# Mutations of a nanobody against an OB-fold domain-containing protein

A loop tryptophan is the most distinctive residue of the site considered here, on an OB-fold domain-containing protein from Alphaproteobacteria. The site also includes strands bearing aromatic and aliphatic side chains, and a polar patch. All structures and effects on binding are computed rather than measured, and may be mistaken.

Target sequence: MTIHSLAGDAVEDAGEGSIRFVTGQCQACGNRAFPMPPICSNCQSTDIVRKPVEAAGTVYSLTEVHVGPAEWHRPVRLAYVDLPDGLRVFGHWRGSVGIGTRVRARMGEVGKDAAGTHFTTYVFEPAEASDA

Starting nanobody sequence: EVQLQASGGGLVQAGGSLRLSCAASRSLSSFILMGWYRQAPGKQRELVASITIDGSTMYPDSVKGRFAISRDNAENTVYLQMNSLKPEDTAVYYCNTFDLGFREFWGQGTQVTVSS

Co-folded model of the target and the binder:
């Protein structure tokens, strides 16, 4: 089984199946961004430092897309999630999730191509394990 | 590689309207999500509108009812219609997309300035 992560360097392992989002902070102006950019969108400085944060937040909005490429598991469940530091992250969701739900991201499968490659990325799910 | 070209910014009086355009170098059917963000000096970049491949739209409360995102698949262009503009809408506006492989692409910004 071939597995390909779509998240790349945007995430790092935090142990026990947890991940962190690798954000960037501009040292010239303090602007924050996710994923970490090579150039600050506010002041154009390249002095950006790596700031990993817990991949947890609150669902701002969510939707299901029923049309899309054959490689993606359908419906494609998508959400914007607000992090405590003010960043809004776009990603997949699963489980009992609605607007205002506290969520945490884990790596999960989101698709498979014809060659048998399984695609994974960060997927938001309810933060509490008791949410059975 | 995806290239996005945002245009249509400018100076406008409060209460006025502008329409921003984002021309894409690929068919819009190659994107699962297209959106508009803005960033004012000293503030974080914020989402102001998004539209999915199947046409679902989302707006934050700060612009809901005033801004409308749309697309023209024949022209490979995403639009942001901004009405009832306020000085607090002053910002650089950026379009972005996520392709079918969930890769994110950003365009160059276009300045919108709303005078009181």
């Amino acid at each position: 089984m071939t597995i390909h992560s779509l998240a790349g360097d945007a995430v790092e392992d935090a142990g026990e199946g947890s991940i962190r989002f690798v954000t960037g902070q501009c040292q010239a102006c303090g602007n924050r961004a996710f994923p970490m950019p090579p150039i600050c969108s506010n002041c154009q400085s390249t002095d950006i430092v790596r700031k990993p944060v817990e991949a947890a937040g609150t669902v701002y909005s969510l939707t299901e897309v029923h049309v899309g490429p054959a490689e993606w598991h359908r419906p494609v469940r998508l959400a914007y999630v607000d992090l405590p530091d003010g960043l809004r992250v776009f990603g997949h969701w699963r489980g009992s999730v609605g607007i205002g739900t506290r969520v945490r991201a884990r790596m999960g499968e989101v698709g498979k191509d014809a060659a048998g490659t399984h695609f994974t990325t960060y997927v938001f799910e309810p933060a509490e394990a008791s949410d059975a | 590689e995806v290239q996005l070209q945002a245009s249509g910014g400018g100076l406008v009086q409060a209460g006025g309207s502008l329409r921003l355009s984002c021309a894409a170098s690929r068919s819009l059917s190659s994107f699962i999500l297209m959106g508009w963000y803005r960033q004012a000096p000293g503030k974080q970049r914020e989402l102001v509108a998004s539209i999915t491949i199947d046409g679902s739209t989302m707006y934050p409360d700060s612009v809901k009812g005033r801004f409308a995102i749309s697309r023209d698949n024949a022209e490979n262009t995403v639009y942001l219609q901004m009405n009832s503009l306020k000085p607090e809408d002053t910002a650089v506006y950026y379009c972005n997309t996520f392709d079918l492989g969930f890769r994110e692409f950003w365009g160059q910004g276009t300045q919108v300035t709303v005078s009181s």

At the outset, CDR1 rests on target V65 and F90, CDR2 on target Y60, V65, V67 and Y80, and CDR3 on target P69, W72 and the strand from F90 to H92. The framework forms hydrogen bonds with target N31, R32, S41 and N42. Each step mutates the current lead, the best design so far, and is compared with it.

## Step 1: M58L

Binder M58, in CDR2, lies against target Y60 and Y80. Replacing it with leucine is predicted to improve binding, and the variant becomes the current lead. L58 keeps both tyrosine contacts and adds target S61, suggesting that a branched, less flexible side chain fits this aromatic surface well.

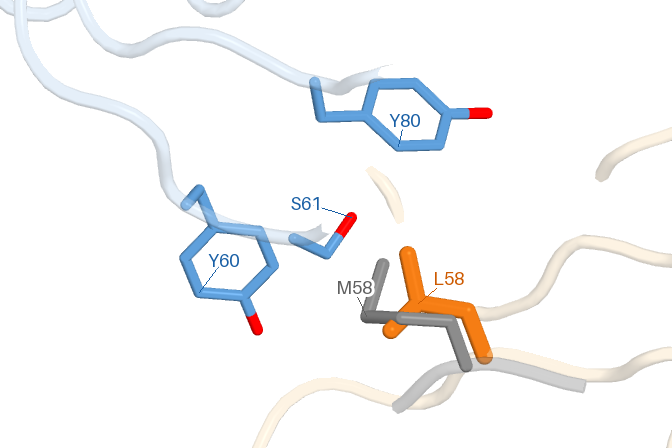
M58L beside target Y60, S61 and Y80, with the old side chain in gray, the new one in orange and target residues in blue. Dashes in these pictures mark polar contacts in a single prediction; only those that persist from model to model count as bonds in the text.

## Step 2: S50A

Alanine replaces CDR2 residue S50, which only grazes target Y80. The calculation disfavors the mutation. A50 makes the same marginal contact, so the contacts do not explain the loss.

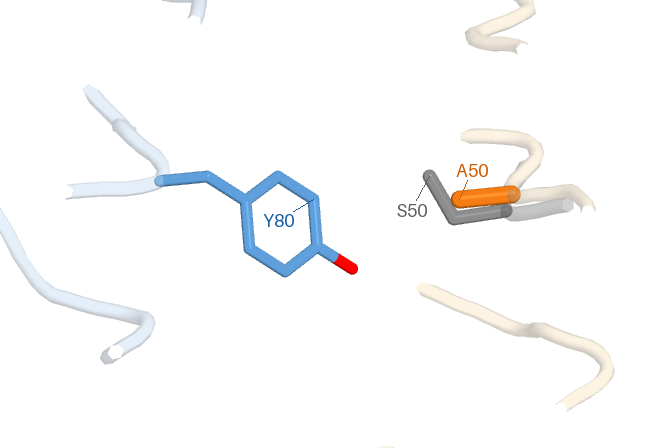
S50A beside target Y80.

## Step 3: T52W

Binder T52, a CDR2 residue touching target V65, becomes tryptophan. Binding is predicted to be greatly impaired, and the variant cannot be placed reliably on the target. The indole is probably too large for the space that threonine occupies.

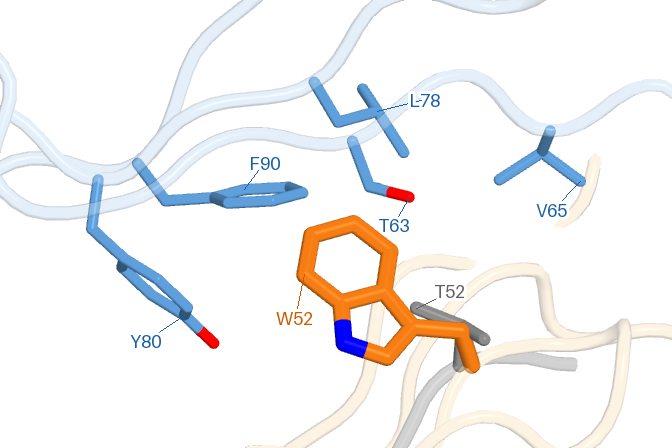
T52W with target T63, V65, L78, Y80 and F90.

## Step 4: I53L/D54Y

In CDR2, I53 brushes target V65 and V67, while its neighbor D54 sits against both. Changing them to leucine and tyrosine is strongly disfavored. No dependable binding arrangement emerges. The tyrosine may crowd the valines, although the two mutations cannot be judged separately.

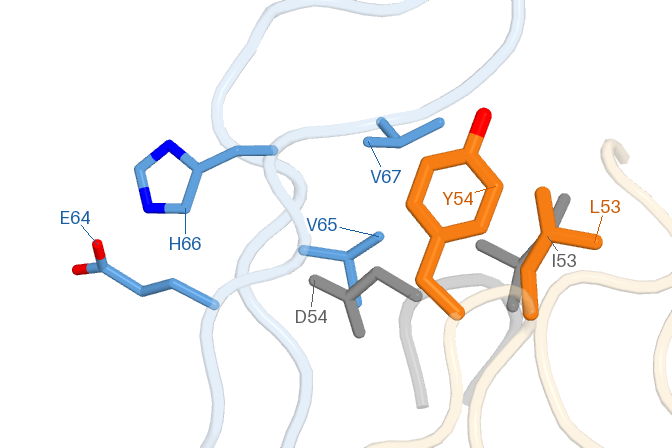
I53L/D54Y laid onto the earlier design's pose, with target E64 to V67.

## Step 5: F102Y

This mutation adds a hydroxyl to CDR3 residue F102, which contacts target H92 in the current lead. It is predicted to impair binding. Y102 nevertheless hydrogen-bonds to H92 and reaches target W72 and T121, and binder I32 also meets W72. The cost of removing water from the hydroxyl may outweigh these gains.

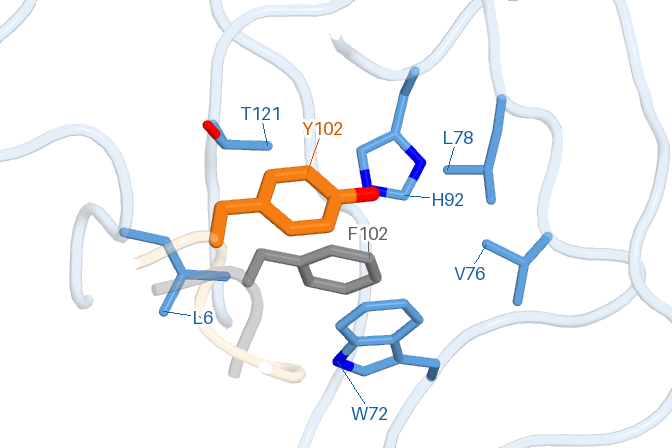
F102Y with target residues including W72, H92 and T121.

## Step 6: F98H/F102L

Two CDR3 phenylalanines, F98 against target F90 and F102 against target H92, become histidine and leucine. The calculation favors the pair, which joins M58L in the current lead.

H98 stays on target F90, while L102 contacts target F90, G91, H92, T121 and Y122. Binder I32 gains target W72, V76 and L78, whereas binder L100 loses target P69 and its backbone hydrogen bond to W72. Smaller side chains may let the loops settle closer to the strands, but neither mutation can be credited alone.

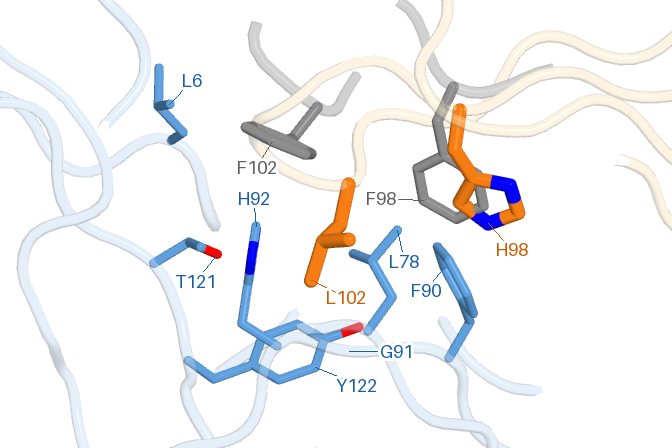
F98H/F102L with target residues including F90, G91, H92, T121 and Y122.

## Step 7: S56F/L58P

CDR2 residue S56, in faint contact with target T63, becomes phenylalanine, and binder L58, on target Y60, S61 and Y80, becomes proline. The pair is predicted to impair binding severely, leaving the complex poorly defined. Proline may distort the backbone while removing leucine's packing, and the added ring could also clash.

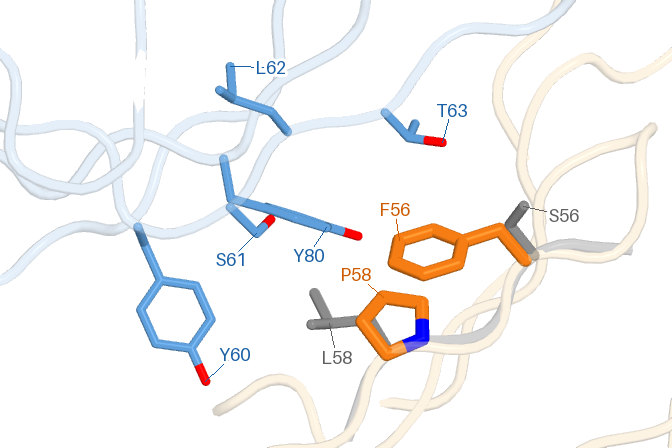
S56F/L58P laid onto the earlier design's pose, with target Y60 to T63 and Y80.

## Step 8: S50M

Binder S50, still barely reaching target Y80, is lengthened to methionine. This is disfavored by the calculation. M50 extends to target F90, binder L33 gains target L78, and binder R45 and D54 hydrogen-bond to target S41 and the H66 backbone, respectively. These gains do not explain the outcome. Since alanine also fares worse, the serine hydroxyl may have a role, perhaps within the nanobody itself.

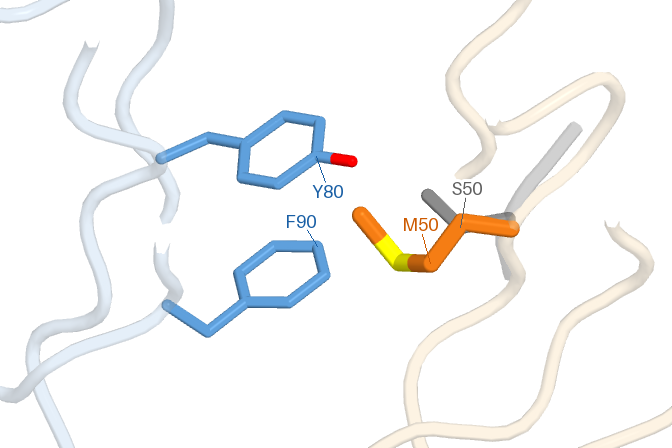
S50M with target Y80 and F90.

## Step 9: D54R

Arginine reverses the charge of CDR2 residue D54, which lies against target V65. A large impairment of binding is predicted, with no trustworthy placement of the nanobody. A long, positive side chain may be unable to support the loop shape that aspartate allows.

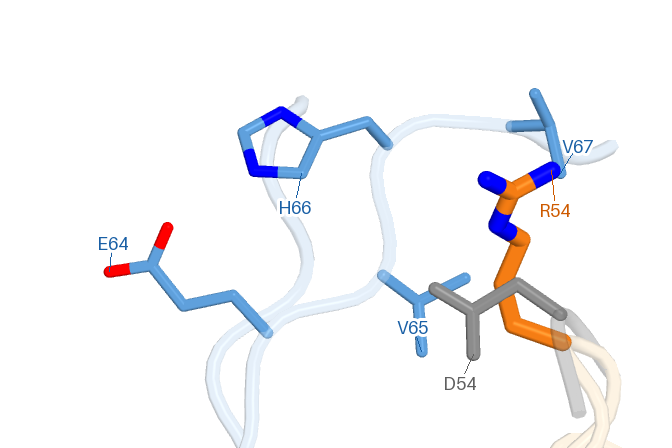
D54R with target E64, V65, H66 and V67.

## Step 10: I32R/G101S

CDR1 residue I32 nestles among target V65, W72, V76 and L78, and the backbone of CDR3 residue G101 hydrogen-bonds to target T121. Their replacement by arginine and serine is strongly disfavored, and the binding geometry becomes uncertain. Placing a charge in a hydrophobic cluster is a plausible cause, though losing glycine's flexibility may contribute.

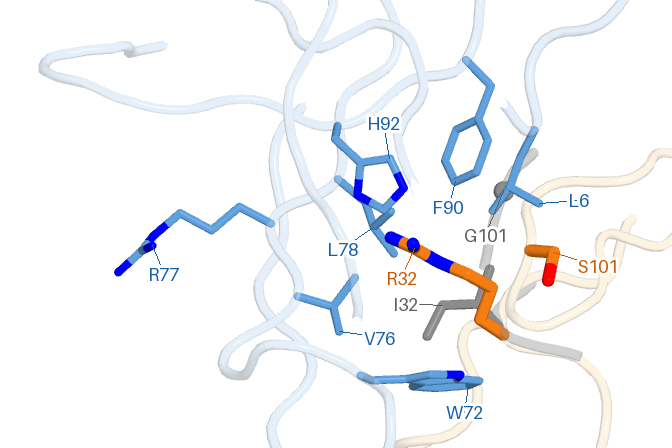
I32R/G101S laid onto the earlier design's pose, with target residues including W72, V76 and L78.

## Step 11: H98K/L102G

Lysine replaces binder H98, on target F90, and glycine replaces binder L102, which spans target F90 to H92, T121 and Y122. The calculation heavily disfavors this CDR3 pair and yields no reliable complex. Removing leucine's nonpolar surface, placing a charge beside F90, or both could be responsible.

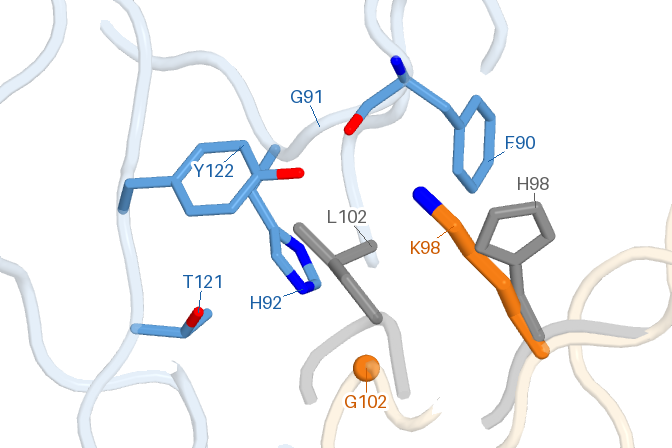
H98K/L102G laid onto the earlier design's pose, with target F90, G91, H92, T121 and Y122.

## Step 12: D54S

Binder D54, against target V65, is shortened to serine. The mutation is predicted to impair binding greatly. S54 only skims target E64, V65 and V67. With arginine and the tyrosine-containing pair also disfavored, excess bulk cannot be the whole explanation, and aspartate's charge or its support of the CDR2 turn may matter.

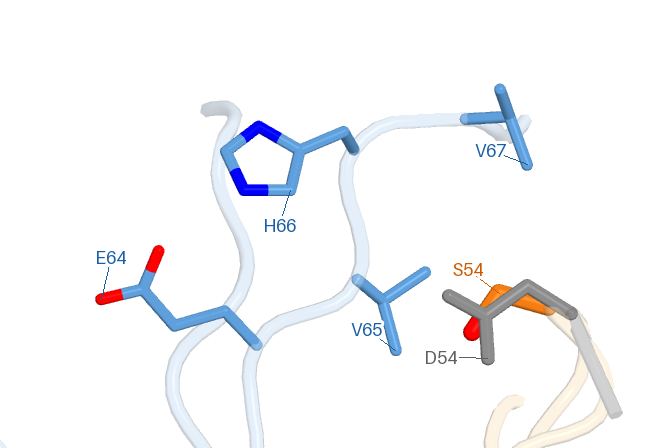
D54S with target E64, V65, H66 and V67.

## Step 13: I32L/G101W

Binder I32, among target V65, W72, V76 and L78, becomes leucine, while binder G101, bonded through its backbone to target T121, becomes tryptophan. The combination is strongly disfavored.

L32 retains only W72, and W101 meets target L6, W72 and F119. Binder L100 regains target P69 and the backbone bond to W72, but loses its packing with W72 and V76 and its backbone bond to target H92. Binder L102 picks up target L78. The rearranged CDR3 may fail to compensate for lost CDR1 packing, though either mutation could drive the result.

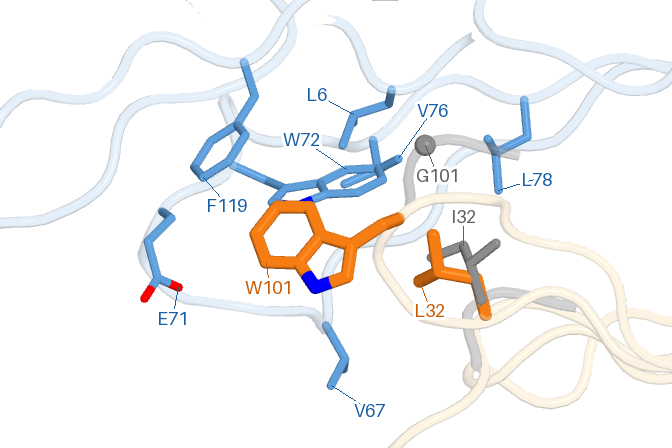
I32L/G101W with target residues including L6, W72, V76, L78 and F119.

## Step 14: L33P

CDR1 residue L33, resting on target F90, is changed to proline. Predicted binding is severely impaired, and no well-defined complex results. Proline probably sacrifices the hydrophobic contact and constrains the backbone next to binder I32.

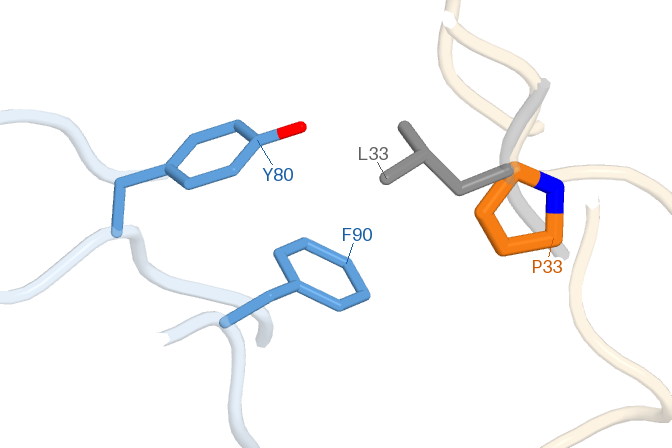
L33P laid onto the earlier design's pose, with target Y80 and F90.

## Step 15: L100F

Phenylalanine replaces CDR3 residue L100, which touches target W72, V76 and V110 and makes a backbone hydrogen bond to target H92. The mutation is predicted to improve binding greatly and is carried into the current lead.

F100 lies against target G68, P69 and W72. Binder L102 gains target L78 and releases Y122, binder I32 leaves W72, and binder G101 loses its bond to target T121. Glycine, proline and tryptophan all offer good surfaces for a flat aromatic ring, and this fit likely outweighs the contacts given up.

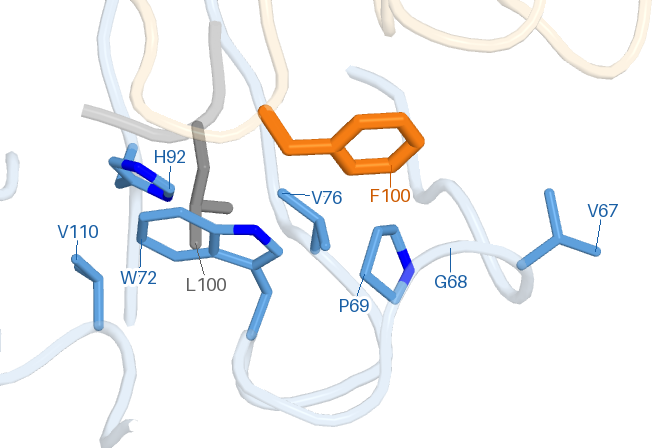
L100F with target residues including G68, P69, W72, V76 and H92.

## Step 16: I32L/F100N

Binder I32, now on target V65, V76 and L78, becomes leucine, and binder F100, on target G68, P69 and W72, becomes asparagine. The calculation strongly disfavors the pair.

L32 trades target V65 for W72, and binder L102 trades target L78 for T121. N100 keeps W72 and hydrogen-bonds to target H92 through its own backbone, as well as to the backbone of target V110, but it leaves G68 and P69. These polar bonds may be a poor substitute for ring packing. However, I32L appears in both this pair and that of step 13, and may share responsibility.

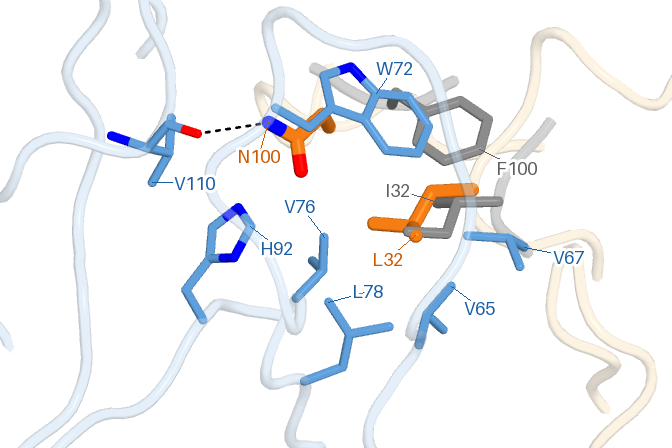
I32L/F100N with target residues including V65, W72, L78, H92 and V110.

## The design carrying M58L/F98H/L100F/F102L

The best design overall is that of step 15, which retains the mutations of steps 1 and 6. It is strongly favored over the starting nanobody, and its interface is predicted with confidence.

Final sequence: EVQLQASGGGLVQAGGSLRLSCAASRSLSSFILMGWYRQAPGKQRELVASITIDGSTLYPDSVKGRFAISRDNAENTVYLQMNSLKPEDTAVYYCNTHDFGLREFWGQGTQVTVSS

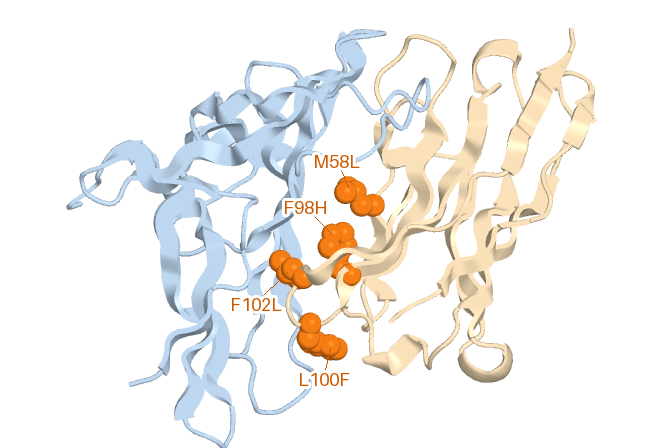
The final complex, with the target in pale blue, the binder in pale orange and side chains that differ from the start as orange spheres.

## What the predictions favor at this site

The predictions favor a largely hydrophobic interface with closely matched side-chain sizes. The clearest gain comes from phenylalanine at binder position 100, against the target loop bearing G68, P69 and W72. Branched aliphatic residues suit the target's strands: binder I32 on V65, V76 and L78, binder L33 on F90, binder L58 on Y60, S61 and Y80, and binder L102 on L78 and F90 to H92. The evidence for L102 is shared with binder H98, which also meets F90.

In CDR2, the calculation prefers the original small polar residues S50, T52 and D54 to every replacement tried. Framework residues Q39, G42 and Q44 hydrogen-bond to the target's polar patch in both the starting and final designs, although no mutation tests their importance.

The predictions argue against tryptophan at binder position 52, tyrosine at 102 and proline at 33. On the weaker evidence of paired mutations, they also discourage proline at 58, positive charge at 32 or 98, asparagine at 100, glycine at 102, and replacing I32 or G101. Extra contacts or hydrogen bonds alone are a poor guide to predicted binding at this site.